# Mutating a nanobody against FliT

The target is the flagellar protein FliT from Romboutsia lituseburensis DSM 797. The site is a mostly helical surface, where hydrophobic side chains lie among charged and polar ones.

Target sequence: MNNCELYKSISVDILNLLESDNLEALEDLMSKREKILKEEEHNKEFKKTLINEGILDIDLNIKDLLSKNIEKVKEEIREHKLSQKASSSYINIVNQKINIFNTKV

Starting nanobody sequence: QVQLQESGGGLVQAGGSLRLSCAASGSTVRIYVMGWYRQAPGKEREFVAGILSKRLINYADSVKGRFTISRDNDTVYLQMNSLKPEDTAVYYCAADSSSFTYPEESFDYWGQGTQVTVSS

A model of the two together, with the target as the first chain:
Amino acid sequence: MNNCELYKSISVDILNLLESDNLEALEDLMSKREKILKEEEHNKEFKKTLINEGILDIDLNIKDLLSKNIEKVKEEIREHKLSQKASSSYINIVNQKINIFNTKV
Amino acid sequence: QVQLQESGGGLVQAGGSLRLSCAASGSTVRIYVMGWYRQAPGKEREFVAGILSKRLINYADSVKGRFTISRDNDTVYLQMNSLKPEDTAVYYCAADSSSFTYPEESFDYWGQGTQVTVSS
């Protein structure tokens, strides 16, 4: 399985986890996706191929679901005084992964 | 190598409902998108609905609000309500393991089709 196929498969796994509110494996999957991006960081055809195959719509939905989950967790802290440590870990994952396709830096 | 088997077609009166099912088997690759196309006699095959996930669903304009697509792993469903005579067609299940794009992309795999006939 090449890195484009692997990146697509992992991205769909992330989307499915978020749609089912299952965050347990999320950090591991996000890290695997980031590793692929680093391996291909100088390969302009890699990102071009993924965009042509529709990855941007997947990534947009992942970002939207992460943002909504952050708001839900923040609201639960305010109302129920949940642990700050758990909230921080989730927010760090979102901030790190939302920036994956920031290509003009 | 992926085989798609449709079921649930038949004859129904206008205003009625049908539910189509399609199961994929024999797959050694991940199926990203599943969907439905239809072809009426003398017409080109047209997109009906496609699903990747609960958030990524597309419908043709002609069926929005009447048809609902859903998916459980490699089984896709099409709930067809408020059926009209112009919905009469052979309905094909389709699956794609190459990209996330539809309806204008070539799907990798196609079912045999199931006839839906809506009488007035």

All structures and binding outcomes here are computed predictions, with no experiments behind them. Numbering runs sequentially along each chain, without an antibody numbering scheme. Each mutant is made from and compared with the template, meaning the best design so far.

In the starting model, the nanobody's CDR1 loop lies along the target helix bearing Ser9, Val12 and Asp13. CDR2 reaches target Glu19, Ile58 and Asn61, while CDR3 sits between target Lys8 and the turn at Gly54.

## Contacts across the three loops

The first mutant changes Leu52 to Ile and Leu56 to Ser in CDR2, and Thr101 to Asn in CDR3. Predicted affinity falls sharply. In the template, Leu52 rests against target Val12 and Ile58, Leu56 against target Asn61, and Thr101 against target Glu53. The mutant cannot be placed reliably on FliT, so its contacts are unknown. Serine removes much of the nonpolar surface at position 56, which may matter, but the three effects cannot be separated.

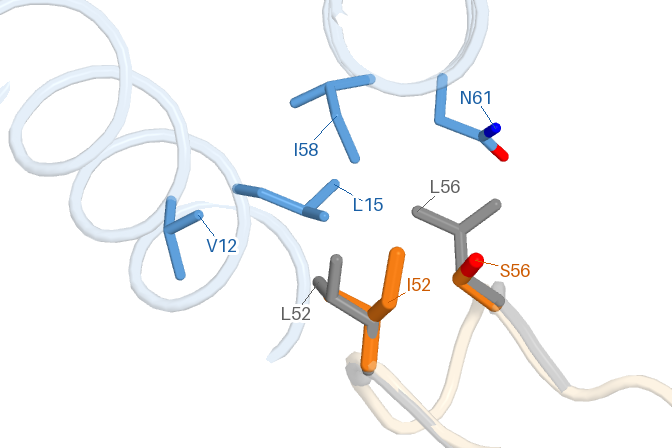
Leu52 to Ile and Leu56 to Ser are overlaid on the template pose near target Val12, Ile58 and Asn61, with old side chains gray, new ones orange and target residues blue. Each close-up shows one of several predicted models, with close polar atoms joined by dashes; only those that persist from model to model count as bonds in the text.

Pairing Arg30 to Asn in CDR1 with Arg55 to Tyr in CDR2 is predicted to weaken binding greatly. Each arginine forms a salt bridge in the template, Arg30 with target Asp13 and Arg55 with target Asp64. Neither neutral replacement can supply one, and no dependable complex emerges. Lost charge pairing is a plausible cause, though this pair does not show which position matters.

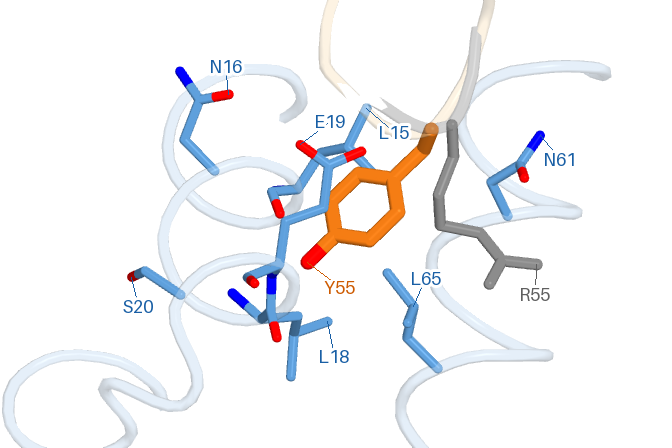
Arg55 to Tyr is overlaid on the template pose beside target Glu19, Asn61 and Leu65.

Arg30 to Met, on its own, has a strongly negative predicted effect. Besides pairing with target Asp13, Arg30 hydrogen bonds to the side chain and backbone of target Ser9 and leans on Val12. Methionine is also long and flexible, but lacks the charged, hydrogen-donating tip. The mutant has no convincing binding mode, which suggests that a nonpolar chain cannot do this job alone.

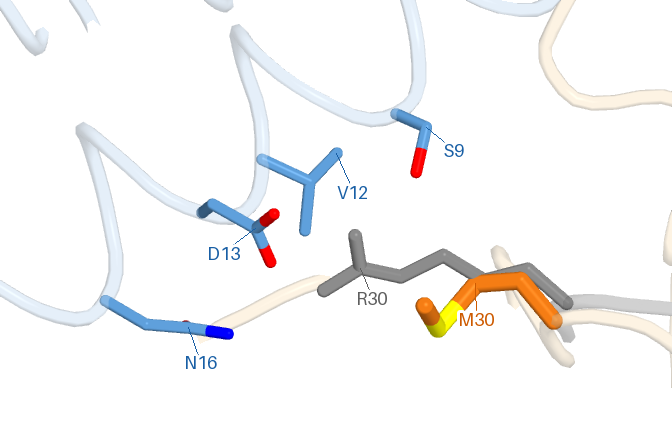
Arg30 to Met is shown on the template pose with target Ser9, Val12 and Asp13.

The next mutant combines Leu56 to Val in CDR2 with Ser98 to His and Thr101 to Arg in CDR3. Predicted affinity rises, and this replaces the starting design as the template. Val56 still touches target Asn61, and His98 keeps the backbone hydrogen bond to target Lys8. Where threonine only touched target Glu53, Arg101 also reaches Gly54 and hydrogen bonds to the backbone of Asn52. Elsewhere, binder Arg55 loses its hydrogen bond to target Asn61. The longer reach of Arg101 over an acidic turn could explain the gain, but the credit belongs to the three mutations together.

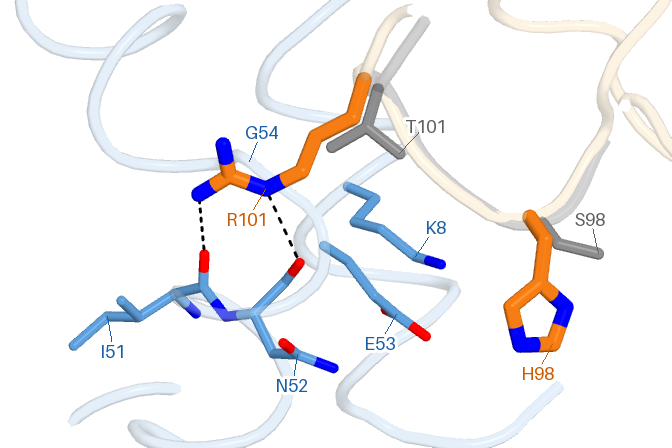
Thr101 to Arg and Ser98 to His appear with target Lys8, Asn52, Glu53 and Gly54.

## CDR3 and the turn at target Gly54

Changing Phe100 to Tyr and Arg101 to Pro is predicted to diminish binding severely. Phe100 nestles among target Lys8, Val12, Gly54, Ile55 and Ile58, with a main-chain hydrogen bond to the backbone of Glu53. There is no trustworthy mutant pose to compare. Tyrosine may push a hydroxyl into a largely nonpolar pocket, while proline removes the arginine side chain and could distort the neighboring backbone.

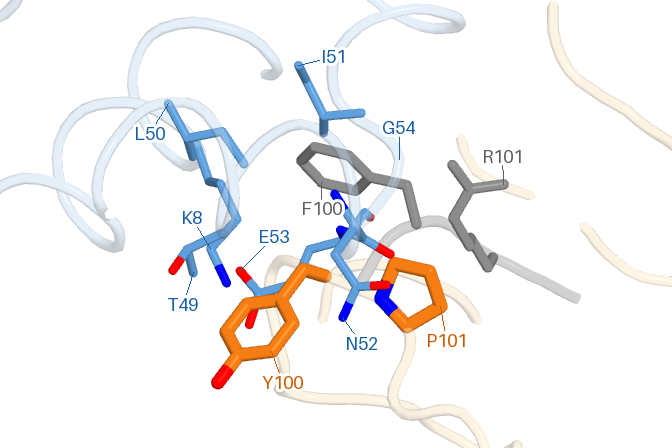
Phe100 to Tyr and Arg101 to Pro are laid onto the template pose near target Lys8, Asn52, Glu53 and Gly54.

With Arg30 to Pro, Phe100 to Tyr and Arg101 to Asp, predicted affinity drops steeply. The placement of the nanobody becomes uncertain, but chemistry offers several suspects besides the added hydroxyl. Proline cannot reproduce the polar contacts of Arg30 with target Ser9 and Asp13, and Asp101 would bring a negative charge close to target Glu53.

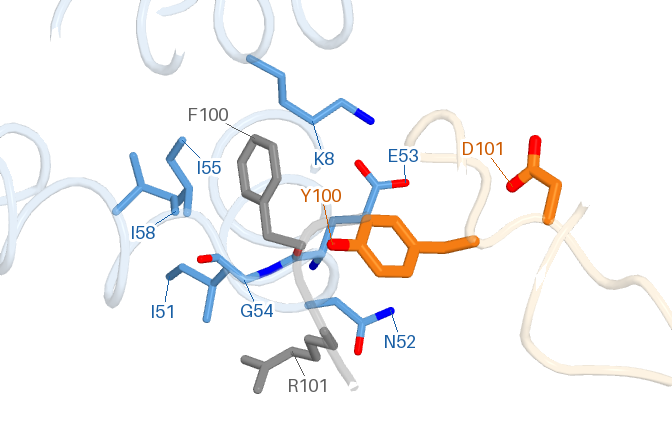
Phe100 to Tyr and Arg101 to Asp are superimposed on the template pose by target Glu53, Gly54, Ile55 and Ile58.

Another combination takes Arg30 to Ile, His98 to Ala and Phe100 to Leu. Its predicted effect is heavily negative, with no well-defined complex. Leucine stays hydrophobic but may fill the space between target Val12 and Ile55 less well than a flat ring. Alanine could in principle keep the backbone bond to target Lys8. Since replacing Arg30 alone is already costly, the result says little about either CDR3 mutation.

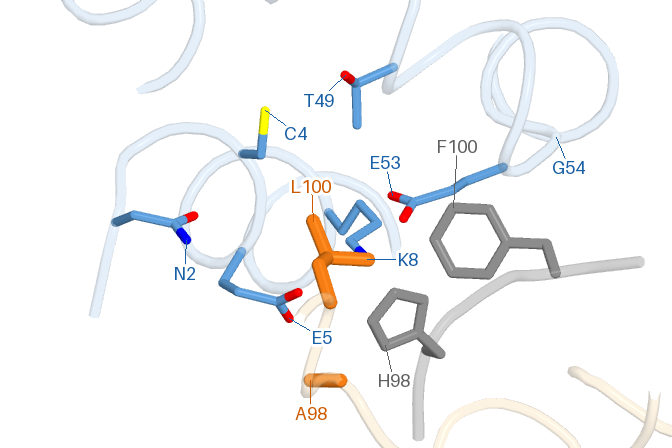
Phe100 to Leu and His98 to Ala are drawn on the template pose with target Glu5, Lys8, Glu53 and Gly54.

## CDR2 and its surroundings

Mutating binder Ser53 to Glu is predicted to weaken binding drastically. The small serine touches target Leu15 and hydrogen bonds to target Glu19. Glutamate would replace that donor with a longer, negatively charged group facing another carboxylate. Repulsion and crowding are likely explanations, although no reliable pose is available to confirm them.

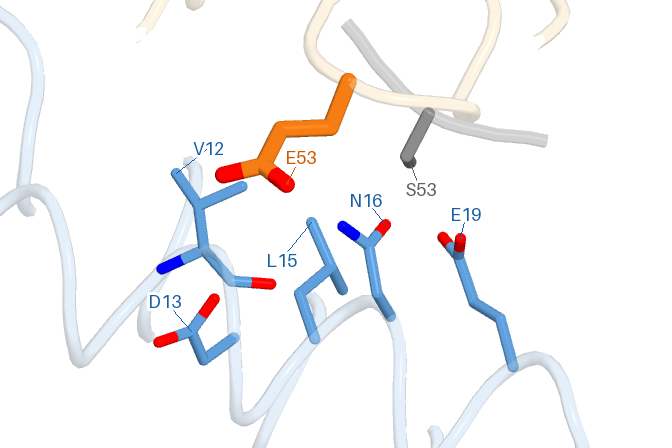
Ser53 to Glu is overlaid on the template pose beside target Leu15, Asn16 and Glu19.

Tyr32 to Ser, Leu52 to Ile and Phe100 to Tyr alter all three loops at once, and predicted affinity falls a long way. In the template, Tyr32 lies across target Lys8, Ser9 and Val12 and hydrogen bonds to the helix backbone, while Leu52 touches target Ile58. The mutant has no settled position. Serine is probably too short to stand in for Tyr32, but the altered ring at position 100 or the branching at 52 could also contribute.

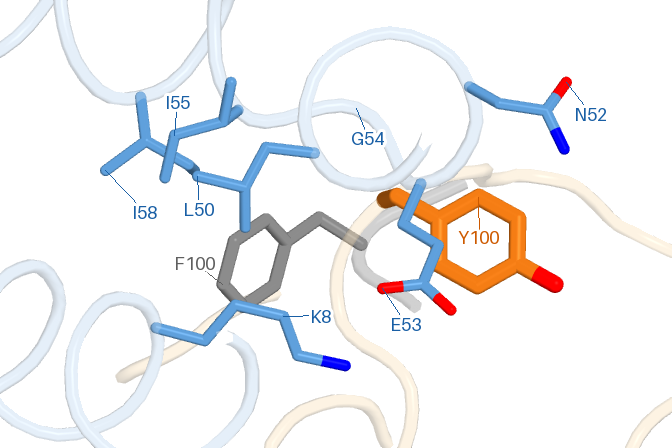
Phe100 to Tyr is placed on the template pose among target Lys8, Gly54, Ile55 and Ile58.

Binder Asn58 to Lys, in CDR2, is predicted to boost binding, and the mutation joins the template. Neither residue makes a persistent contact with FliT, so the contacts do not explain the gain. Extra positive charge might suit an acidic target at a distance, but that is conjecture.

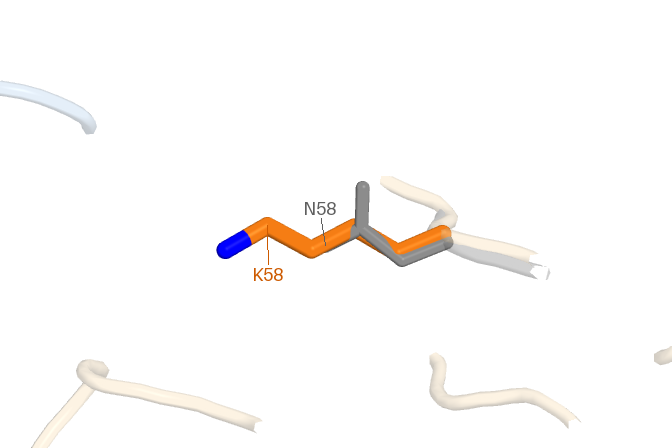
Asn58 to Lys is shown with no target residue near enough to draw.

Leu52 to Ile together with Arg55 to Gln is predicted to strengthen binding, and both are carried forward. Ile52 touches target Val12, where leucine touched Ile58. Gln55 keeps the backbone hydrogen bond and packing with target Glu19, gives up contact with Leu65, and no longer holds a positive charge near Lys68. The starting salt bridge to target Asp64 is already absent from the template, so relief of repulsion may come cheaply, though neither mutation is tested alone.

Other binder residues adjust too. Tyr32 gains a hydrogen bond to the side chain of target Glu5 and lets go of Ser9, while Ser53 loses touch with target Leu15.

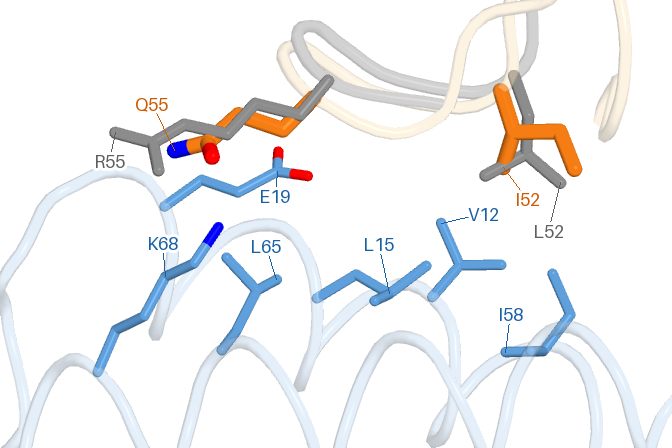
Arg55 to Gln and Leu52 to Ile appear with target Val12, Glu19, Ile58, Leu65 and Lys68.

For Ile52 to Gln plus Ser97 to Arg, the predicted effect is strongly negative. Glutamine would put a polar amide where isoleucine meets target Val12. In CDR3, Ser97 only grazes target Glu5, and although arginine might pair with that acid, it needs much more room. Without a credible bound arrangement, either mutation could be responsible.

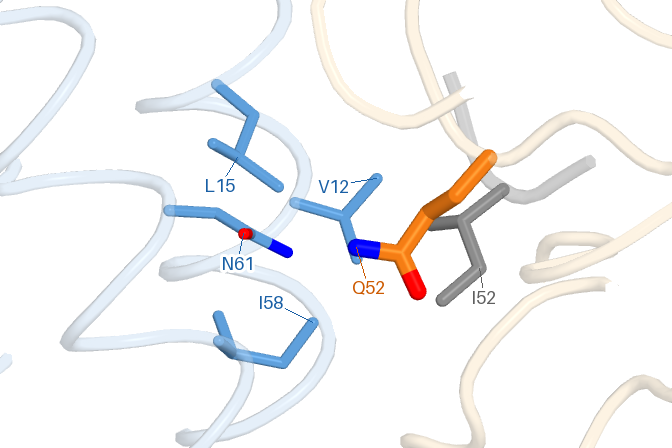
Ile52 to Gln is shown near target Val12, Leu15, Ile58 and Asn61.

## CDR1 and CDR3 around the N-terminal helix

Arg30 to Trp is predicted to diminish binding greatly, and leaves the pose unresolved. Tryptophan offers a broad surface and a hydrogen bond donor, but no charge to pair with target Asp13. Taken with the methionine result, this suggests that the position depends on arginine's polar network, for which bulk is a poor substitute.

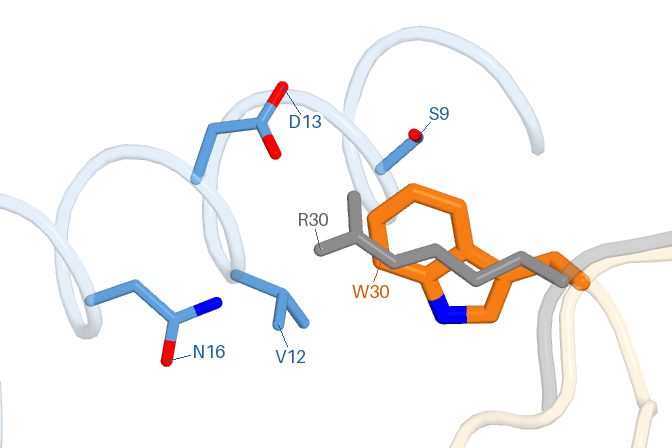
Arg30 to Trp is laid onto the template pose next to target Ser9, Val12 and Asp13.

When His98 to Asn is the only mutation, predicted affinity falls sharply. The one steady contact of His98 is a hydrogen bond from its backbone to target Lys8, which asparagine could also make, yet the mutant finds no reliable placement. The contacts leave this unexplained, especially as serine makes the same bond in the starting design. An effect on the shape of CDR3 is possible.

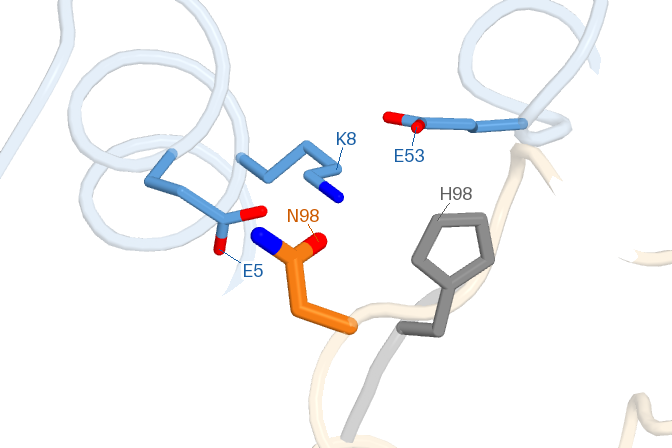
His98 to Asn is overlaid on the template pose with target Glu5, Lys8 and Glu53.

Tyr32 to Asp has a large negative predicted effect. Tyrosine hydrogen bonds to both the backbone and side chain of target Glu5 and covers Lys8 and Val12, whereas aspartate merely brushes Val12. Packing is also lost between binder Arg30 and target Val12, binder Gln55 and target Glu19, and binder Ser99 and target Glu53, although Gln55 picks up target Leu65. The ring therefore seems to help seat all three loops, and an acid near target Glu5 may add repulsion.

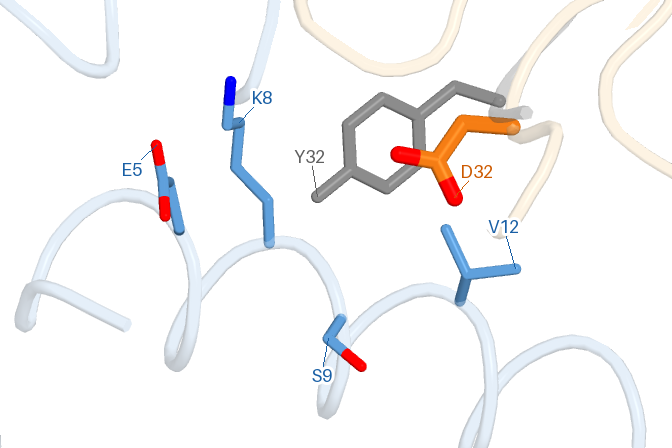
Tyr32 to Asp appears beside target Glu5, Lys8, Ser9 and Val12.

Combining Tyr32 to Trp, His98 to Gln and Phe100 to Thr is predicted to weaken binding severely. No clear pose results, so the reasons are inferred from the template. Tryptophan lacks the hydroxyl suited to bonding with target Glu5, and threonine would leave much of the Phe100 pocket empty. Gln98 also alters a position that appears sensitive.

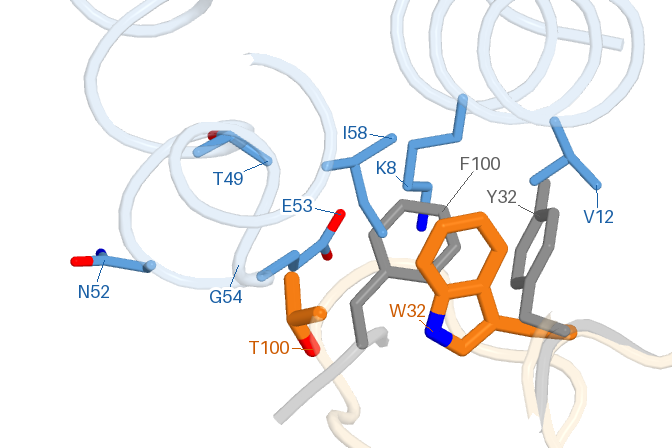
Phe100 to Thr and Tyr32 to Trp are drawn on the template pose near target Lys8, Val12, Gly54 and Ile58.

With His98 to Asn and Arg101 to Val, predicted affinity is far lower, and the template stays. Valine has neither the reach nor the charge that arginine brings to target Glu53 and Gly54, and the new contacts cannot be determined. However, Asn98 alone causes a large predicted loss, so valine cannot be assigned a cost of its own.

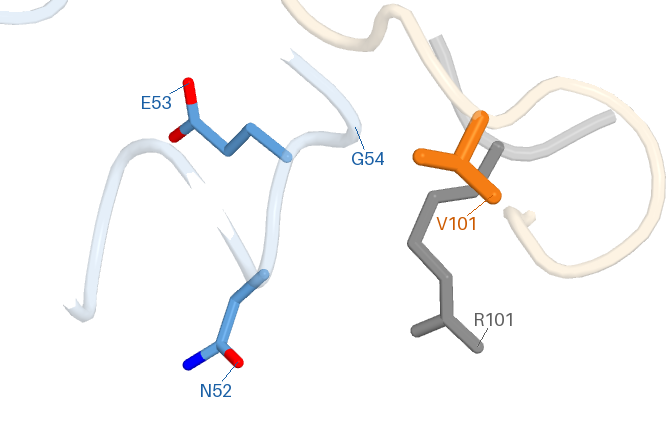
Arg101 to Val is shown with target Asn52, Glu53 and Gly54.

## The whole interface

The best design carries Leu52 to Ile, Arg55 to Gln, Leu56 to Val, Asn58 to Lys, Ser98 to His and Thr101 to Arg. Its predicted binding is far better than that of the starting nanobody, and its interface is modelled with confidence.

Final sequence: QVQLQESGGGLVQAGGSLRLSCAASGSTVRIYVMGWYRQAPGKEREFVAGIISKQVIKYADSVKGRFTISRDNDTVYLQMNSLKPEDTAVYYCAADSHSFRYPEESFDYWGQGTQVTVSS

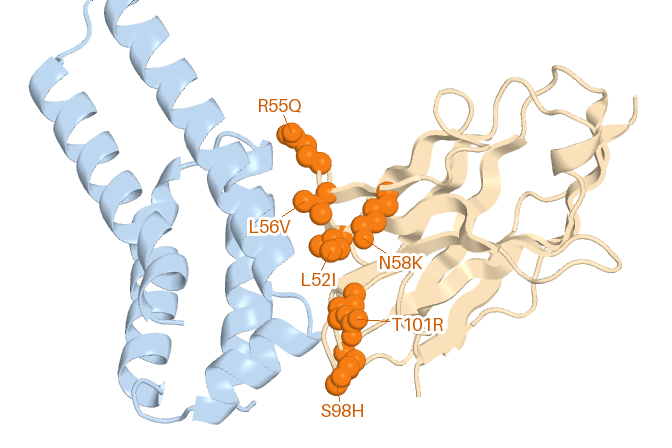
The final complex shows FliT in pale blue and the nanobody in pale orange, with side chains that differ from the start as orange spheres.

The predictions favor a binder that surrounds target Val12 with nonpolar surface and satisfies the acids nearby. That means arginine at binder position 30 for target Ser9 and Asp13, tyrosine at 32 for target Glu5 and Lys8, and a small hydrogen bond donor at 53 for target Glu19. Single mutations support each of these. Phenylalanine at 100 also looks central, filling the pocket by target Ile55 and Ile58, though it is only ever changed alongside other residues.

Around that core, the favored binder has aliphatic side chains at 52 and 56, neutral glutamine at 55 and arginine at 101, all supported only in combination, plus lysine at 58 and histidine at 98. The predictions argue against acids at 32 or 53, asparagine at 98, and trading the charged tip of Arg30 for hydrophobic bulk.